Nanobody replacements against a RelE family toxin

A helical glutamate, set beside a patch of leucines, marks this site on the type II toxin-antitoxin system RelE family toxin from Rhodoluna limnophila. All structures and binding effects here are model predictions, and experiments might show otherwise.

Target sequence: MPQYTVEYRASAQRALLTELPLKIALAAEAFINGPLRENPQRVGKKLGKEFSRLWSARLATYRIIYEIREEQIVIVVVDVRHRAHVYAARRITG

Starting nanobody (VHH), 119 residues: EVQLVESGGGLVQPGGSLRLSCAASGFTFSEHYMSWVRQAPGKGLEWVSYITALLGLTNYADSVKGRFTISRDNSKNTLYLQMNSLRAEDTASYYCARNGDYPYSYDVWGQGTLVTVSS

The predicted pose of the binder on its target:
Amino acid sequence: MPQYTVEYRASAQRALLTELPLKIALAAEAFINGPLRENPQRVGKKLGKEFSRLWSARLATYRIIYEIREEQIVIVVVDVRHRAHVYAARRITG
Amino acid sequence: EVQLVESGGGLVQPGGSLRLSCAASGFTFSEHYMSWVRQAPGKGLEWVSYITALLGLTNYADSVKGRFTISRDNSKNTLYLQMNSLRAEDTASYYCARNGDYPYSYDVWGQGTLVTVSS
Repeated sequence: MPQYTVEYRASAQRALLTELPLKIALAAEAFINGPLRENPQRVGKKLGKEFSRLWSARLATYRIIYEIREEQIVIVVVDVRHRAHVYAARRITG
Repeated sequence: EVQLVESGGGLVQPGGSLRLSCAASGFTFSEHYMSWVRQAPGKGLEWVSYITALLGLTNYADSVKGRFTISRDNSKNTLYLQMNSLRAEDTASYYCARNGDYPYSYDVWGQGTLVTVSS
């Protein structure tokens, strides 16, 4: 049984729908629908500095950026981006 | 082998509704993004909508947003397009397509189903 409900920011939707190579997008979907929902704290780690409320999980050379809302049992997927751009501010604030 | 077969097209009055279906076979349906693409008589191909493999995220052309709904049932290997508030400009052959390696790339096509919206 899934433990967390998953929500998506506009930037995550754009990544999954249009911006990522489809092989990466498919892998991201499987990861989000399985391991991430089951235990978001185990599969990722907190980002630091100005992004301290956000988490990052690894998917090949990409990272899934998300927030955990523990009281609501919700994961908000913020973005899926290349590891070189994890701390870039361009889409995380969306 | 790999096949996509559309059904549900027909003649409908403006403002009416139709539901298109696309039966997939010969591949693992749940591992692919799927699209609807249409071609009006004498015109080029126009992307309509697509849907992700597992999470059900969708995208639509501006011309159909709010009127069309794409969906899929991975247990039945079937893609759907619910078309409401149909207009004359929606008249086209509607094709089910399997997305390839990139968005808006298609590696398998159905034969199409004709939708005619006319008084």

Numbering is sequential along each chain and follows no antibody scheme. Initially, the binder's CDR2 hydrogen-bonds to that glutamate, target E29, through T52 and the backbone of A53, L54 and L55. Binder Y33, Y50 and D101 bond to the backbone of target L16, L17 and L22, respectively. Each round modifies the template, meaning the best design so far.

Round 1. Relative to the starting template, Y102G seems to favor complex formation in the model. This CDR3 position only grazes target L22, whether as tyrosine or glycine, while binder L57 gains contact with target Q13. Glycine may let the loop settle differently. Y102G is carried forward.

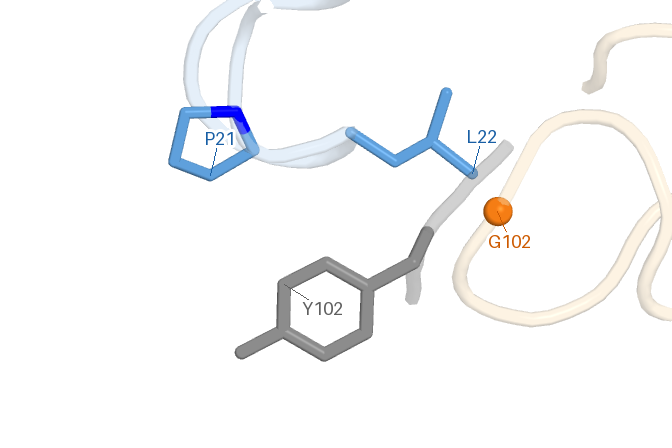
Y102G near target P21 and L22, with the old side chain gray, the new residue orange and the target blue. Each close-up shows one of several predicted models, with close polar atoms joined by dashes; only those that persist from model to model count as bonds in the text.

Round 2. Scoring L54K suggests poorer binding to the target. Lysine keeps this CDR2 position's backbone bond to target E29 and its contact with E29 and A30, but binder T52 no longer rests against E29. A small disturbance of the loop may be responsible. The template keeps L54.

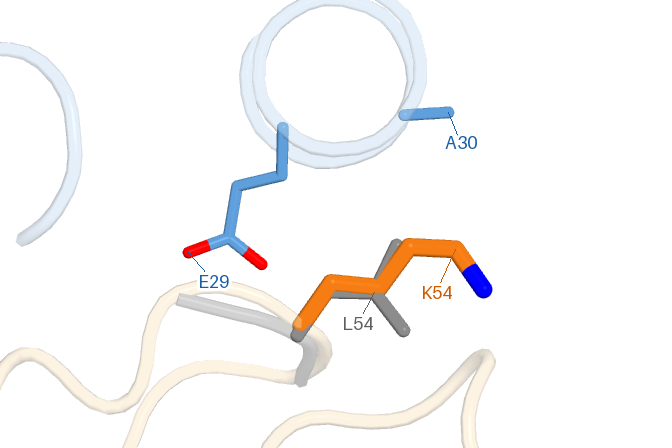
L54K beside target E29 and A30.

Round 3. In silico, Y50A should not appreciably alter affinity. In CDR2, the tyrosine lies against target L17 and bonds to its backbone, and alanine does neither. Binder Y33 picks up contact with L17, which may compensate. The replacement is not adopted.

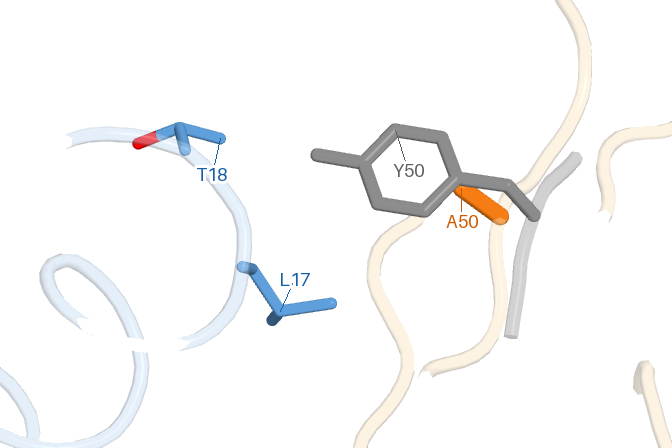
Y50A beside target L17 and T18.

Round 4. As for E31M, the binder is predicted to end up binding far worse. This CDR1 glutamate only brushes target L26, yet the methionine variant cannot be placed reliably on the target. The contacts do not explain so large a loss. E31 stays.

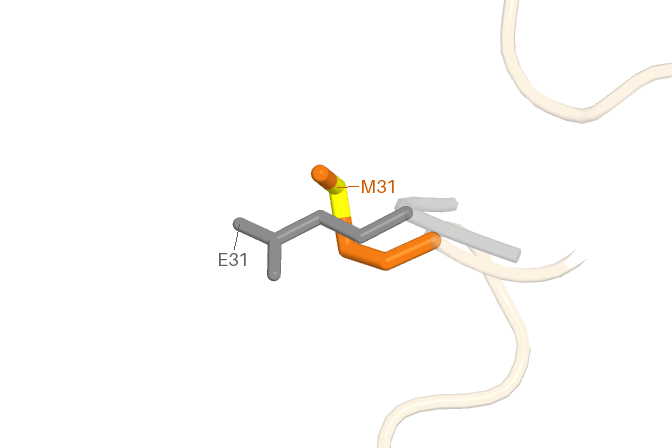
E31M, with no target residue close enough to be drawn.

Round 5. Relative to the template, L54F+D101G+Y106F seems to strongly disfavor the modelled complex. Beforehand, binder L54 engages target E29 and A30, while in CDR3, D101 now just skims target L22 and Y106 has no lasting contact. The variant has no dependable binding geometry, and no single replacement can be blamed. All are dropped.

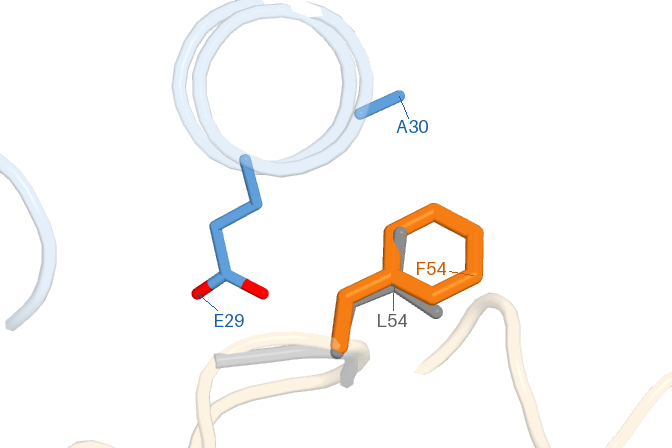
L54F beside target E29 and A30.

Round 6. Scoring Y33W suggests much poorer binding. The CDR1 tyrosine lies against target L22 and L26 and hydrogen-bonds to the backbone of L16. With tryptophan, no credible complex emerges, perhaps because the larger ring cannot reproduce that bond in the same space. Y33 stays.

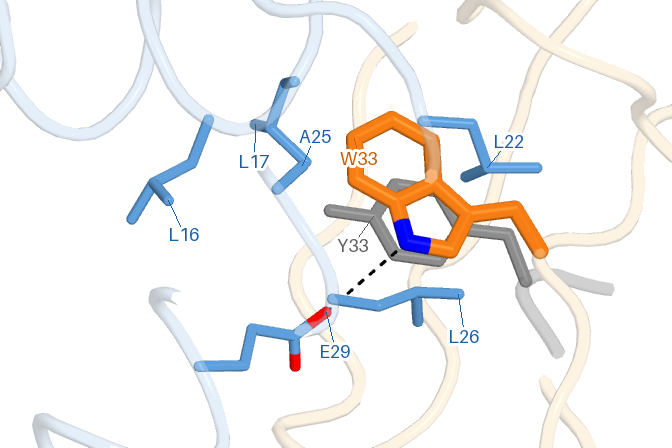
Y33W among target L16, L22, L26 and E29.

Round 7. In silico, Y33F should sharply lower affinity. Phenylalanine keeps the ring that meets target L22 and L26, yet the binder's placement again becomes uncertain. Since only the hydroxyl is removed, its bond to the target L16 backbone looks important. The template is unchanged.

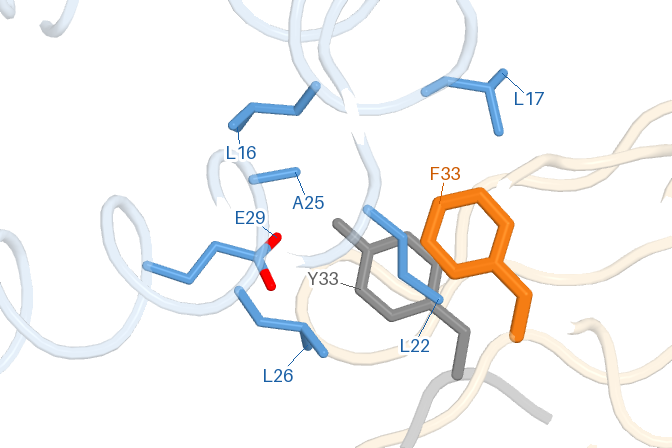
Y33F among target L16, L22, L26 and E29.

Round 8. As for L55R, predicted binding ends up far worse. This CDR2 leucine nestles against target Y8, E29, I32 and N33, and the arginine variant finds no convincing fit. A long, charged side chain probably suits this partly hydrophobic spot poorly, despite the nearby glutamate. L55 stays.

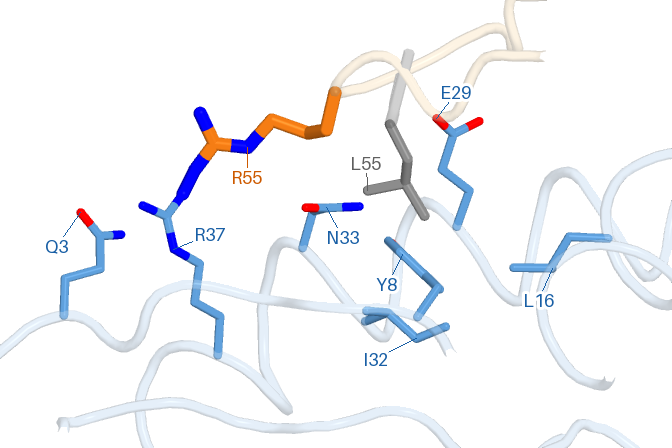
L55R near target Y8, E29, I32 and N33.

Round 9. Compared with the template, L57F is predicted to strongly disfavor complex formation. The CDR2 leucine fits among target Y8, Q13, L16 and L17, whereas the variant has no trustworthy placement. Phenylalanine is also hydrophobic, so size or shape is the likelier problem. It is not adopted.

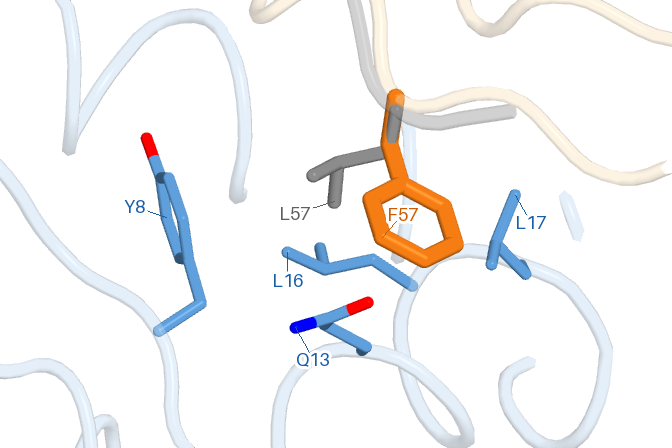
L57F laid onto the earlier design's pose, with target Y8, Q13, L16 and L17.

Round 10. Scoring L57Y suggests much poorer binding. The leucine's contacts with target Y8, Q13, L16 and L17 again give way to an unresolved complex. Adding a hydroxyl does not rescue the ring, consistent with a space too tight for aromatics. L57 stays.

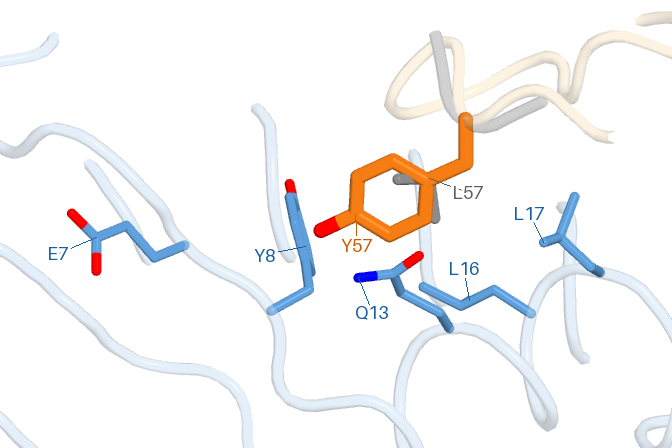
L57Y laid onto the earlier design's pose, with target Y8, Q13, L16 and L17.

Round 11. In silico, P103Y should raise affinity. The template's CDR3 proline hardly reaches target L17 and T18. Tyrosine rests against both, meets target L22 and hydrogen-bonds to the backbone of L20. These gains plausibly outweigh the contact that binder T52 loses with L17. P103Y joins Y102G in the template.

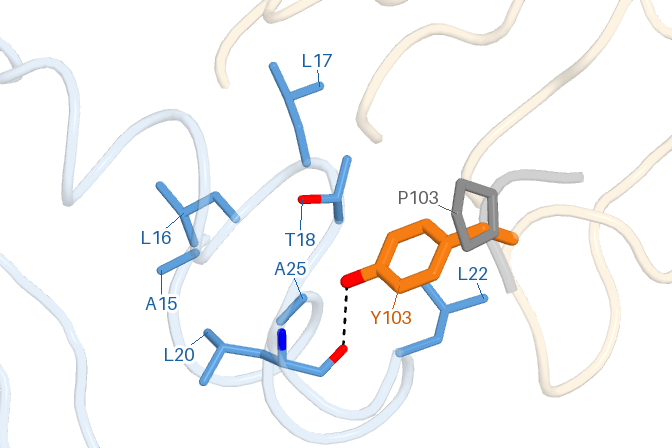
P103Y among target L17, T18, L20 and L22.

Round 12. With A53V, the binder is expected to end up binding far worse. Valine keeps the CDR2 backbone bond to target E29 and adds contact with L26 and E29, and binder Y33 gains a bond to E29. However, binder L54 loses target A30 and binder L55 loses target N33. The branched side chain may push its neighbors off the helix. A53 stays.

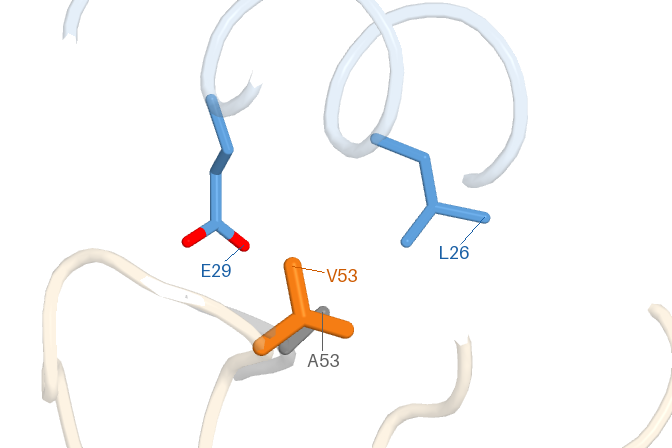
A53V beside target L26 and E29.

Round 13. Relative to the template, L54N seems to disfavor the modelled complex. Asparagine retains the backbone bond to target E29 but gives up leucine's packing against E29 and A30. Binder T52 also eases off E29, and binder L55 off target I32 and N33, suggesting a looser CDR2. The template is unchanged.

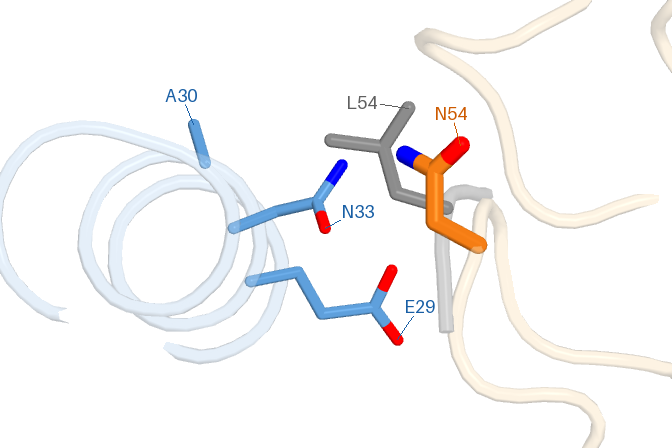
L54N beside target E29, A30 and N33.

Round 14. Scoring Y103W suggests much poorer binding. Tryptophan keeps the tyrosine's interactions, reaches target L16 and A25, and adds a bond to the T18 backbone, while binder L57 loses target Q13. These contacts do not account for the large drop, a reminder that touching more of the target need not help. Y103 stays.

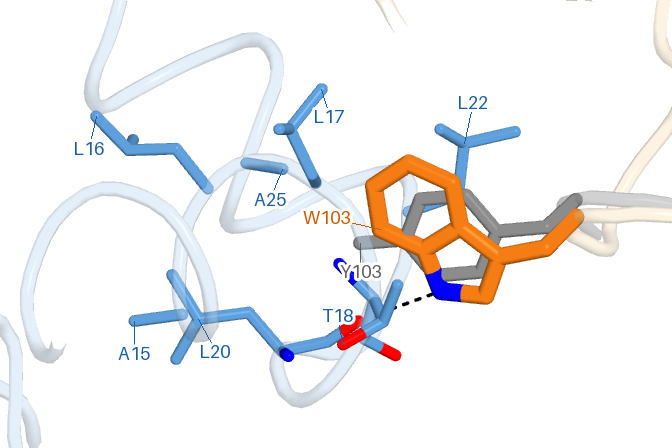
Y103W among target L16, T18, L20, L22 and A25.

Round 15. In silico, L57Y+D101N+G102N should greatly lower affinity. In the template, binder L57 meets target Q13, L16 and L17, and both CDR3 residues merely brush target L22. The variant cannot be positioned with confidence. Round 10 suggests that L57Y could be enough to cause this, but the asparagines' effects remain unknown. None is kept.

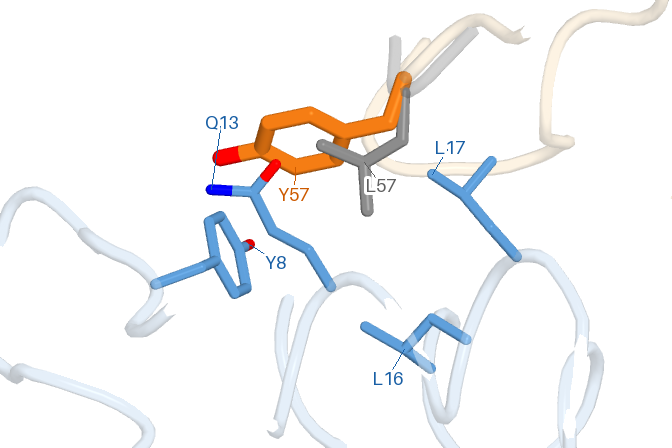
L57Y laid onto the earlier design's pose, near target Y8, Q13, L16 and L17.

Round 16. As for H32Y+A53G+L54F, computed binding ends up far worse. In CDR1, position 32 loses its faint touch on target L26. Binder G53 and F54 keep their backbone bonds to target E29, and F54 additionally reaches N33. Meanwhile, binder L55 loses target I32 and N33, and binder T52 stops resting against E29. CDR2 may be displaced, though the cause is not isolated. The set is dropped.

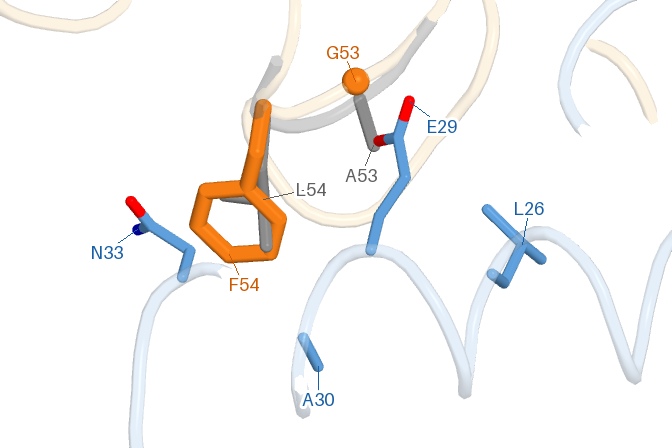
L54F and A53G near target L26, E29, A30 and N33.

Round 17. Relative to the template, Y50R+L54N+T58V is predicted to favor complex formation. All lie in CDR2. R50 keeps the bond to the target L17 backbone without the ring's packing. N54 loses leucine's packing but bonds through its backbone to target N33 as well as E29, and V58, like the threonine, only grazes L17.

Elsewhere, binder Y33 gains a bond to target E29, binder T52 leaves E29 for L17, binder N59 meets L17, and binder L55 loses target N33. L54N alone is unfavorable in round 13, so the gain appears to need one or both of its companions. All three enter the template.

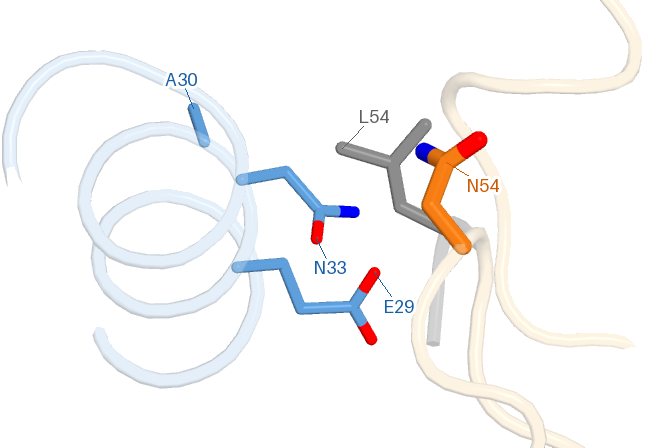
L54N near target E29, A30 and N33.

Round 18. Scoring L57N suggests much poorer binding. Leucine contacts target Y8, Q13, L16 and L17, while the asparagine variant has no reliable bound arrangement. The two are similar in size, so this position probably needs hydrophobic character as well as the fit implied by the aromatic replacements. L57 stays.

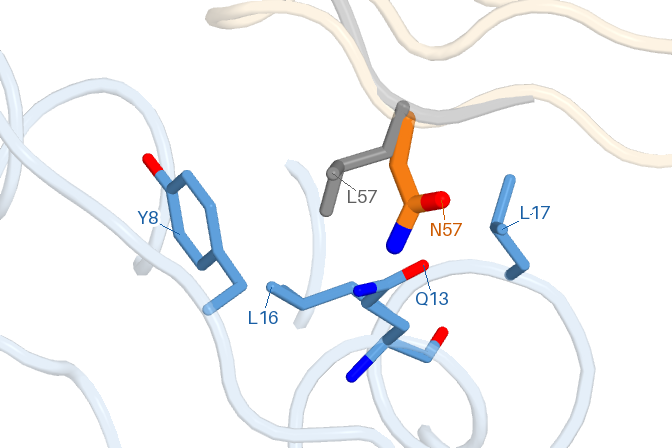
L57N laid onto the earlier design's pose, with target Y8, Q13, L16 and L17.

Round 19. In silico, Y103R should lower affinity. The tyrosine now covers target L17, T18, E19, L20 and L22 and bonds to the L20 backbone. Arginine makes only glancing contact with E19, and any charge attraction apparently fails to replace the ring's fit. Y103 stays.

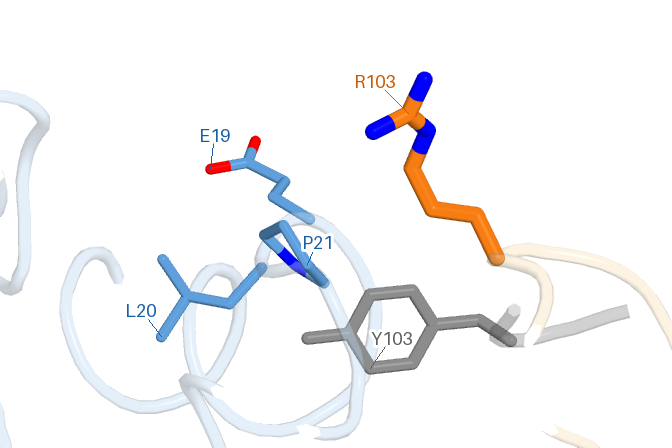
Y103R, with the old binder laid onto the new pose, near target E19, L20 and P21.

The best design overall is the template from round 17, carrying Y50R+L54N+T58V+Y102G+P103Y. It is predicted to bind far better than the starting nanobody, and its interface is modelled with confidence.

Final sequence: EVQLVESGGGLVQPGGSLRLSCAASGFTFSEHYMSWVRQAPGKGLEWVSRITANLGLVNYADSVKGRFTISRDNSKNTLYLQMNSLRAEDTASYYCARNGDGYYSYDVWGQGTLVTVSS

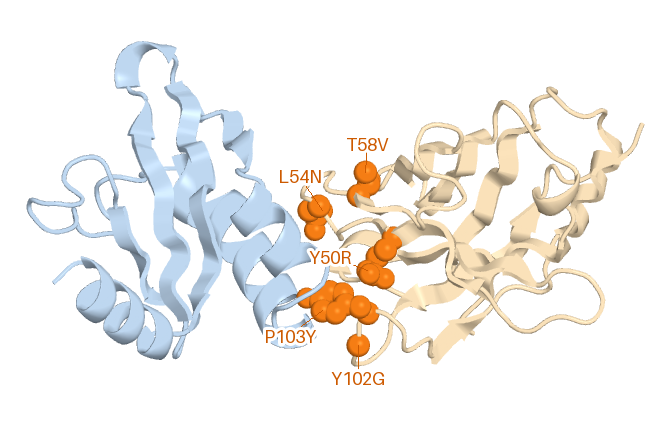
The whole final complex, with the target pale blue, the binder pale orange and side chains that differ from the start as orange spheres.

The predictions favor a binder that holds target E29 with the CDR2 backbone, covers the neighboring leucines and hydrogen-bonds to the backbone of target L16, L17 and L20. Binder positions 33, 55, 57 and 103 carry the main side-chain interactions. Tyrosine is preferred at 33 and 103, where it combines ring contact with a hydrogen bond. Leucine is preferred at 55, against target Y8 and I32, and at 57, against target Y8, L16 and L17.

Around that core, the predictions favor alanine at binder position 53, glycine at 102 and glutamate over methionine at 31. Position 50 does not need its ring. At 54, leucine does better than lysine or asparagine as single replacements, and asparagine is favored only in the combination with R50 and V58. The choices to avoid are phenylalanine or tryptophan at 33, valine at 53, arginine at 55, aromatic rings or asparagine at 57, and tryptophan or arginine at 103.